Q: The target is a PH domain-containing protein from Bacillaceae.

Target sequence: MINTIEETIKLAGWGRRKAMRKQIELFEKDLLDDEKLLGVATSKPNPIEQLYITNKRIIAHKIEGVFQNNKVEIPLPSISSVNTNVKGLSVEIVIVTSNNTASVEKIPLHVAQEIKKLLDSLILKNQAN

Starting binder: SPDDYITEEEADRLIEIMENNGDYKAFNKVMKKVAKRGKKKGKSDEEIEDLALAFKAIAYLAQ

Predicted structure:
């Protein structure tokens, strides 16, 4: 698996890369003591749709304006399926539970592929336990 | 580079403002200069606003 955290930062471009590193730093600061950030995906060209994956949960975050954001947290055991909708080199990732869905759009294909592999692995691990 | 109209010093300043106090007056003062430079380089208003939102996300995450 590639490191989607560093790949997502690399893809952000020079100016946005600084903002992205700070966003990730702040997200990691709020993790639980036994929780680790495993993957990150953001939309392109502007990283306003964000997916964070930990060993415990996913967080889908959409930044919509000065006073608006939408944040969906889904514990890993709650995930029923992970679907990808591919359009060229741009992917929508859809995470389905029994009572809601979360999605992020315009994810670069190679990042989305690695995120899908990561999530499938985590879901299988939870099912085996 | 898609972000060739913002300087490192400006990016650092925007991060500092959003992380510490969210002083939107100070933020807008810096972003006004960035936006003027971006428009001169042919960047759309939407592209410039999306750049600003990337820095503003820091304030939401710092809560």
């Amino acid at each position: 698996m590639i490191n989607t955290i560093e790949e997502t930062i690399k893809l952000a471009g020079w100016g946005r890369r600084k903002a992205m590193r700070k966003q990730i730093e702040l997200f990691e600061k709020d993790l639980l003591d036994d929780e680790k950030l495993l993957g990150v995906a953001t939309s392109k060209p502007n990283p306003i749709e964000q997916l964070y994956i930990t060993n415990k949960r996913i967080i889908a975050h959409k930044i919509e304006g000065v006073f608006q954001n939408n944040k969906v947290e889904i514990p890993l055991p709650s995930i029923s399926s992970v679907n990808t909708n591919v359009k060229g080199l741009s992917v929508e990732i859809v995470i389905v539970t029994s009572n809601n869905t979360a999605s992020v759009e315009k994810i670069p294909l190679h990042v989305a592929q690695e995120i899908k592999k990561l999530l499938d692995s985590l879901i299988l691990k939870n099912q085996a336990n | 580079s898609p972000d060739d109209y913002i300087t490192e010093e400006e990016a650092d300043r925007l991060i500092e403002i959003m992380e510490n106090n969210g002083d939107y007056k100070a933020f807008n003062k810096v972003m006004k200069k960035v936006a003027k430079r971006g428009k001169k380089k042919g960047k759309s208003d939407e592209e410039i606003e999306d750049l600003a939102l990337a820095f503003k996300a820091i304030a939401y995450l710092a809560q």

All structures and binding changes here are computed predictions, unconfirmed by measurement.

Is the binder with D3L/I6E predicted to be weaker or stronger than this starting reference?

A: Much weaker, by prediction. In the reference, binder loop residue Asp3 makes no lasting target contact, while Ile6 grazes the target's Trp14 and Gly15. The mutant cannot be placed reliably on the target. A charge at position 6 may suit that patch poorly, but neither mutation is tested alone.

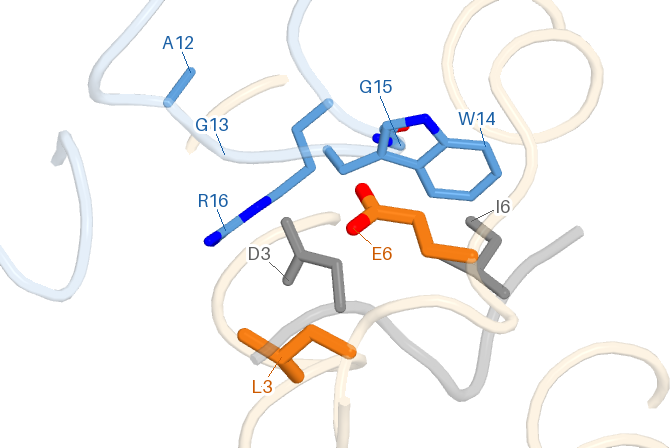
The binder's I6E and D3L with target residues Ala12 to Arg16, showing old side chains in gray, new ones in orange and target residues in blue. These views use one predicted model apiece and draw its polar contacts as dashes; the discussion ignores those that don't recur across predictions.

Q: How would you characterise the effect of I6L/R13E on binding?

A: Neutral: predicted binding is about the same, and the reference stays. The binder's Leu6 rests against target Gly15, which Ile6 only brushes, so one aliphatic side chain seems able to replace the other. Binder position 13, in helix 1, has no persistent target contact with either charge.

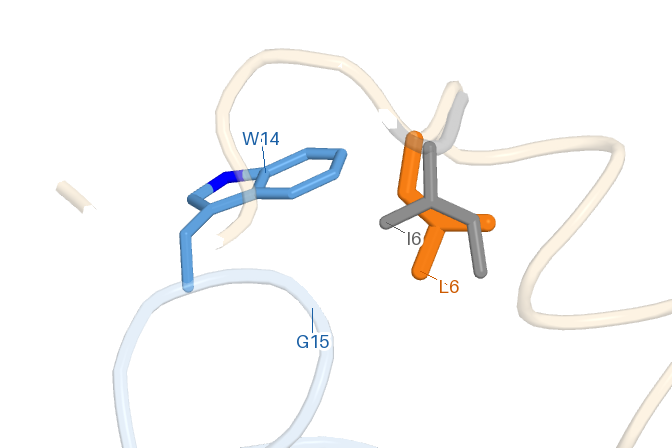
The binder's I6L beside target Trp14 and Gly15.

Q: I need a binder at least as good as the reference. Does I6Y/D50P clear that bar?

A: No, its predicted binding falls short. The binder's Tyr6 lies against target Trp14 and Gly15, and hydrogen-bonds to Arg16 and the Trp14 backbone. However, Pro50 in binder helix 3 gives up Asp50's hydrogen bond and most of its packing with target Asn46, and binder Glu8 loses its contact with Trp14. These losses, perhaps with helix strain from proline, may outweigh the tyrosine's new contacts.

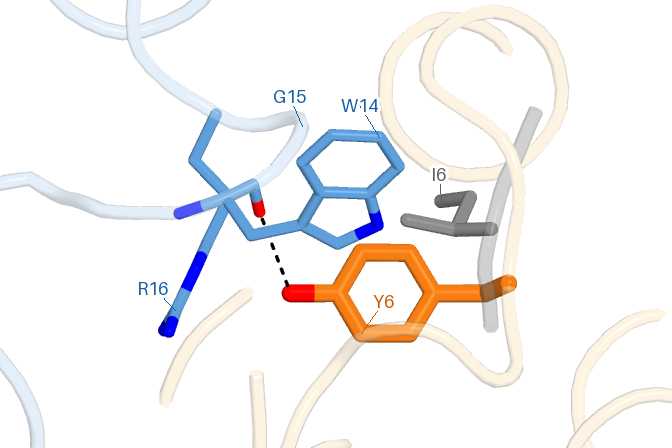
The binder's I6Y with target Trp14, Gly15 and Arg16.

Q: Weaker or stronger with E8L/I15E?

A: Far weaker in the prediction, with no dependable bound structure. Both positions lie in binder helix 1. Glu8 normally touches target Trp14 and forms a salt bridge with Lys18, while Ile15 leans on target Lys18 and Lys22. Glutamate might look attractive beside lysines, but their long hydrocarbon stems also offer nonpolar packing. Losing that packing, the salt bridge or both could explain the drop.

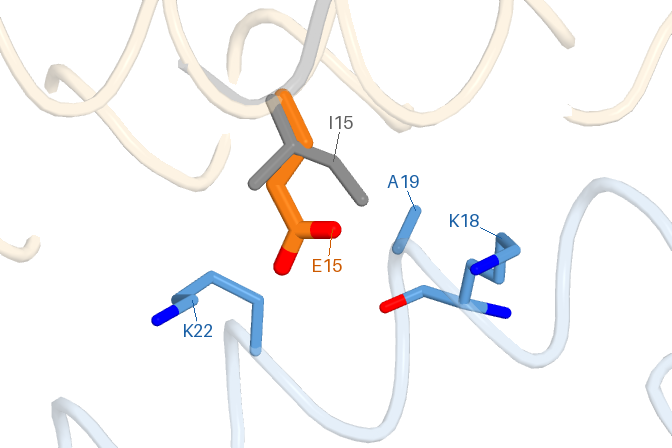
The binder's I15E, overlaid on the reference pose, with target Lys18, Ala19 and Lys22.

Q: What does L51I/L61F do to binding?

A: The effect is favourable: predicted binding improves, and this mutant becomes the reference. In binder helix 3, Ile51 meets target Arg16 just as leucine does. Phe61 keeps leucine's contacts with target Gln23, Leu26 and His61 and also reaches Phe27 and Tyr52, while binder Leu53 picks up target Ile63. Better filling of an aromatic pocket is the likely reason, although the two mutations are not separated.

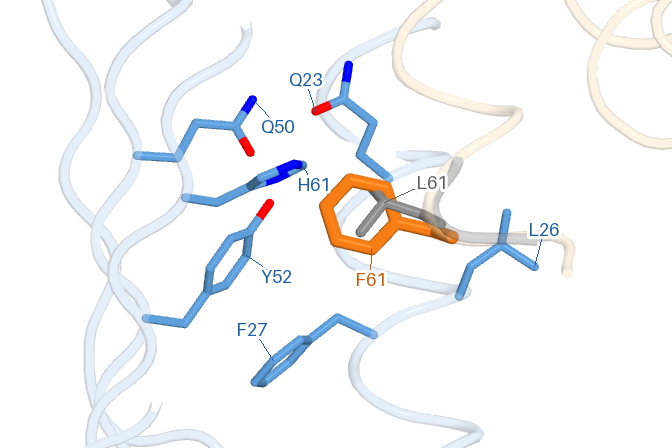
The binder's L61F among target Gln23, Leu26, Phe27, Gln50, Tyr52 and His61.

Q: Does F61K at least match this new reference?

A: No, it is predicted to fall far short. The binder's Lys61 still touches target Leu26 and Phe27 but loses Gln23, Tyr52 and His61. A thin, flexible chain probably cannot fill the space as a ring does, and its charge would be costly to shield from water.

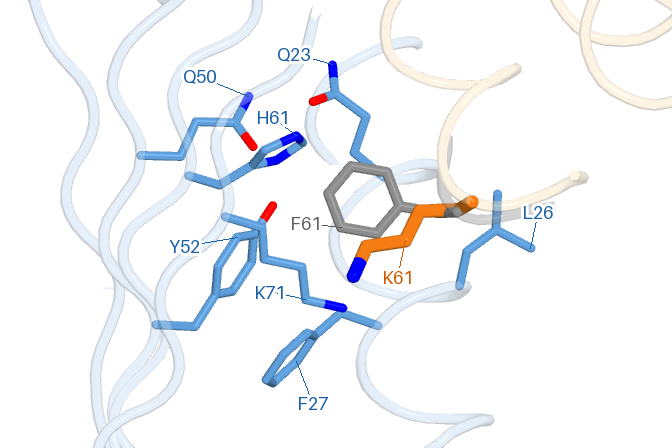
The binder's F61K with target residues including Gln23, Leu26, Phe27, Tyr52 and His61.

Q: Is the I58E/A62L mutant weaker or stronger?

A: Much weaker, as modelled. Ile58 in binder helix 3 sits against target Ala19 and Lys22, and Ala62 in the following loop skims target Leu26. The mutant's placement is too uncertain to give new contacts. Burying a carboxylate against alanine is a plausible cost, though the larger residue at 62 may contribute too.

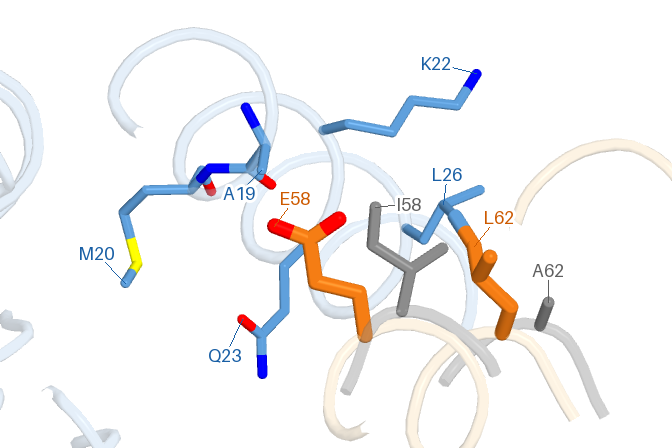
The binder's I58E and A62L with target Ala19, Met20, Lys22, Gln23 and Leu26.

Q: Characterise the effect of A57S.

A: Favourable: computed binding improves, so Ser57 joins the reference. Ala57 in binder helix 3 packs against target Ile63, whereas serine only lightly touches Ile63 and Gln23. Elsewhere, binder Asp3 gains contact with target Trp14, and binder Leu53 with target Val66. The binder may settle a little differently, but serine's own contacts do not explain the gain.

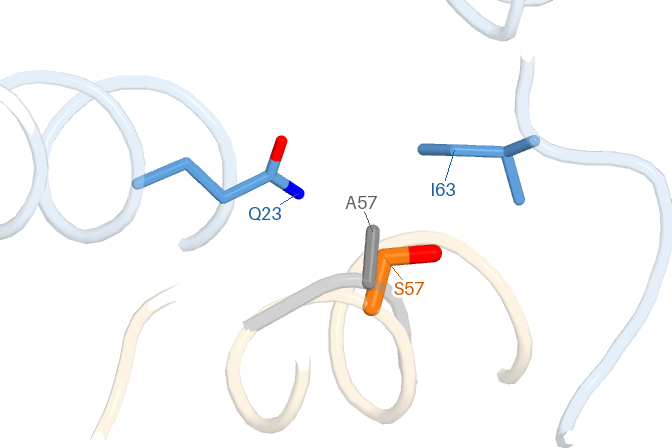
The binder's A57S near target Gln23 and Ile63.

Q: Is A54Y/F61L at least as good as the reference?

A: No, predicted binding is far poorer, and no reliable complex emerges. Ala54 in binder helix 3 sits against target Arg16, with a backbone hydrogen bond to Gln23, so tyrosine may simply not fit. Returning to Leu61 presumably also sacrifices the ring's extra reach. Since the starting binder docks with that leucine, Tyr54 is the stronger suspect, though it is not tested alone.

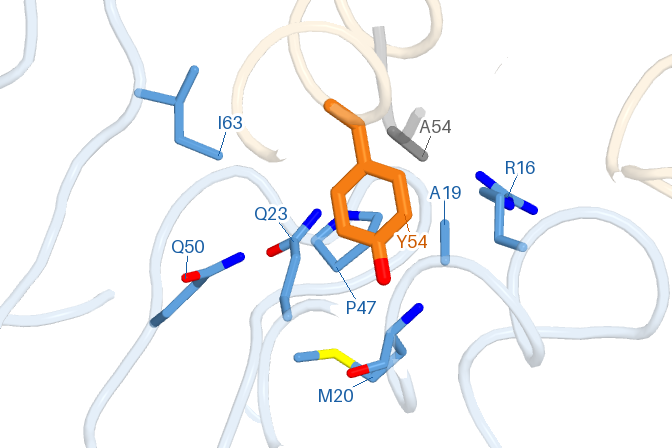
The binder's A54Y with target residues including Arg16, Ala19, Met20, Gln23 and Ile63.

Q: Weaker or stronger with E19F?

A: The prediction is much weaker binding, without a trustworthy bound arrangement. Glu19 in binder helix 1 lies along target Lys22 and forms a salt bridge with it. Phenylalanine cannot supply that charge pairing, which suggests that the acid matters more here than added hydrophobic surface.

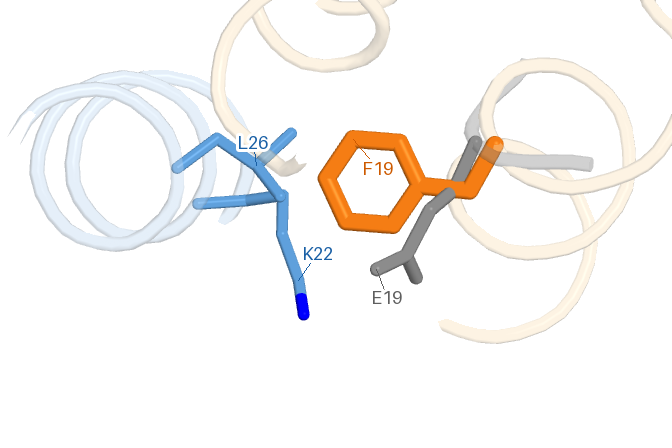
The binder's E19F, overlaid on the reference pose, with target Lys22 and Leu26.

Q: How does I51F/F55Y affect binding?

A: Favourably: binding is predicted to improve, and both mutations carry forward. In binder helix 3, Ile51 by now only grazes target Gly15 and Arg16, while Phe51 packs against both. Tyr55 keeps phenylalanine's contact with target Ala19 and adds a hydrogen bond to the Gly15 backbone. Either or both could account for the gain, which comes even though binder Asp3 loses target Trp14 and binder Leu53 loses target Gly65.

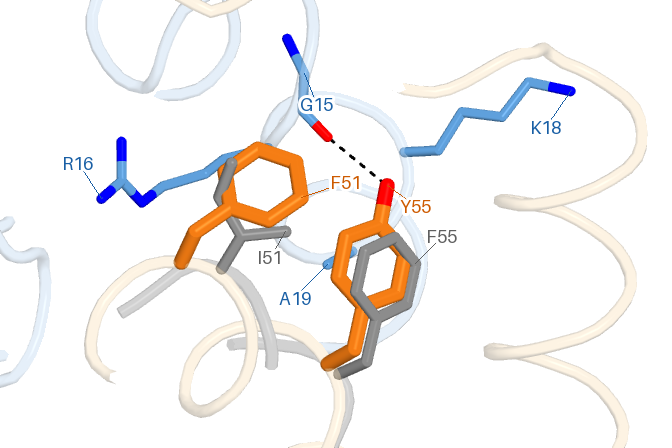
The binder's F55Y and I51F with target Gly15, Arg16, Lys18 and Ala19.

Q: Does E19W/Y55R meet the standard of that reference?

A: No, it misses by a wide margin in the prediction and cannot be docked with confidence. Tryptophan cannot keep binder Glu19's salt bridge to target Lys22. Arginine removes binder Tyr55's ring and hydroxyl, which engage target Ala19 and Gly15, and brings positive charge toward an already basic helix. The E19F result suggests that the first mutation could suffice, so the arginine's share is unknown.

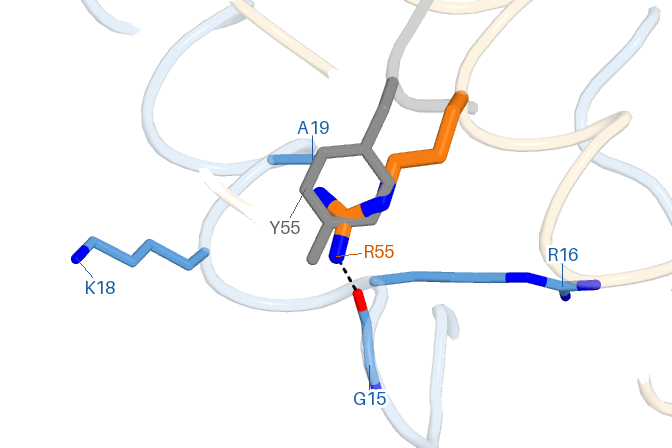
The binder's Y55R with target Gly15, Arg16, Lys18 and Ala19.

Q: Does A62Y make the binder weaker or stronger?

A: Far weaker, according to the prediction. The binder's Ala62 just brushes target Leu26, whereas Tyr62 finds no stable partner, and binder Leu53 loses target Val66. A bulky residue may disturb how the end of helix 3 sits, but these modest contact changes do not fully explain so large a drop.

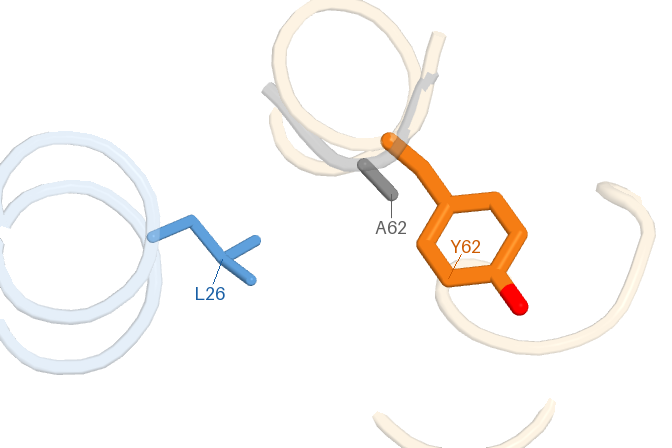
The binder's A62Y near target Leu26.

Q: What is the effect of the reversion S57A?

A: Neutral: modelled binding is essentially unaltered, and the reference keeps Ser57. Alanine regains its packing against target Ile63, while binder Tyr60 loses contact with that same residue, so the changes may cancel. Serine's earlier advantage seems to depend on the surrounding sequence.

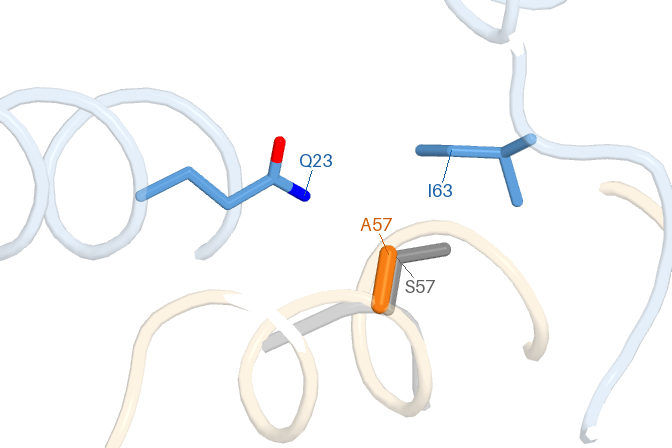
The binder's S57A near target Gln23 and Ile63.

Q: Does D4E clear the bar set by the reference?

A: Yes, it roughly matches it in predicted binding, but is not carried forward. Both aspartate and glutamate at this binder loop position rest against target Trp14. The charge is unchanged, and the extra length appears to add little.

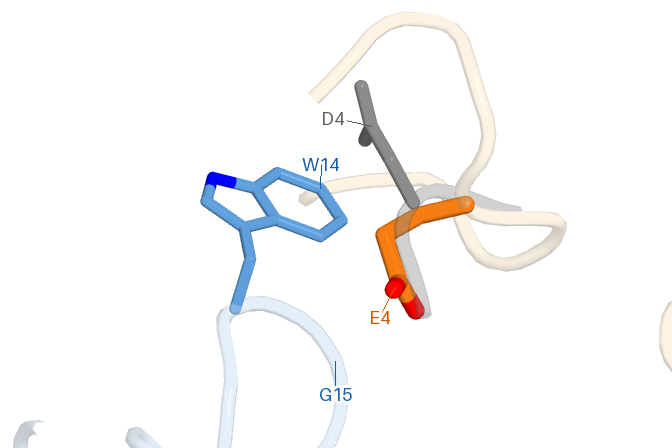
The binder's D4E beside target Trp14 and Gly15.

Q: Weaker or stronger with G22A?

A: Stronger, by prediction, and this mutant becomes the reference. Neither glycine nor alanine at this binder loop position keeps contact with the target, yet binder Ile6 gains packing against target Trp14, and binder Leu53 against target Gly65. The effect is presumably indirect: alanine restricts backbone motion and may help hold the helices in position.

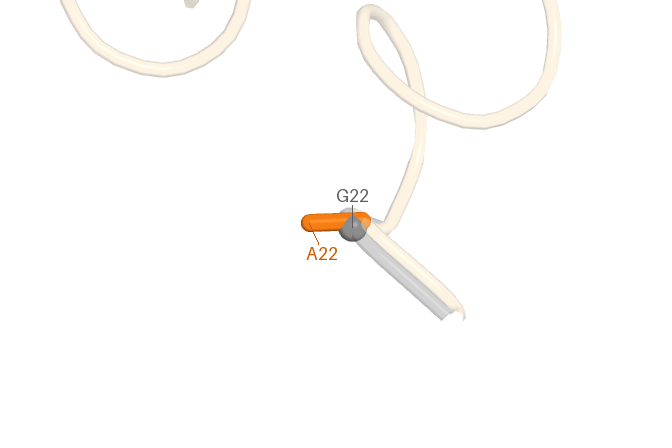
The binder's G22A, with no target residue near enough to be drawn.

Q: Which design comes out best overall?

A: The one carrying L51F/F55Y/A57S/L61F/G22A relative to the start. It is predicted to bind far better than the starting binder, and its interface is modelled with confidence.

Its sequence: SPDDYITEEEADRLIEIMENNADYKAFNKVMKKVAKRGKKKGKSDEEIEDFALAYKSIAYFAQ

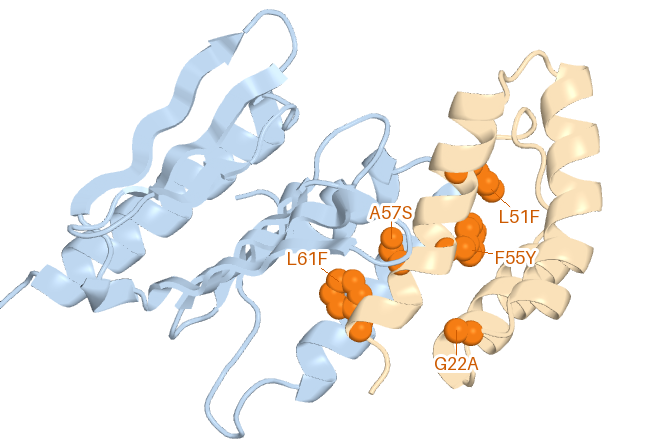
The whole final complex, with the target in pale blue, the binder in pale orange and side chains that differ from the start as orange spheres.

Q: What does this target want from a binder?

A: The predictions favour well-placed aromatic residues on binder helix 3. Phe61 fits among target Gln23, Leu26, Phe27, Tyr52 and His61. Phe51 and Tyr55, favoured as a pair, cover target Gly15, Arg16 and Ala19, with a hydrogen bond to the backbone. Nearby, the favoured designs keep the binder's small Ala54 and hydrophobic Ile58. Binder Tyr60 hydrogen-bonds to the target backbone from Gly65 to Gln68, and binder Tyr24, Leu53 and Lys56 gather around target Val66, though no mutant tests those positions.

On binder helix 1, the predictions favour acids facing the target's basic residues: Glu8 with Arg17 and Lys18, Asp12 with Lys18, and especially Glu19 with Lys22. The binder's nonpolar Ile15 packs between those lysines. In the binder's loops, an aliphatic residue suits position 6, and alanine is preferred to glycine at 22.

The clearest things to avoid in the binder are lysine at 61, an aromatic replacement for Glu19 and tyrosine at 62. Paired mutations also argue, less directly, against glutamate at 6, 15 or 58, proline at 50, bulk at 54 and arginine at 55.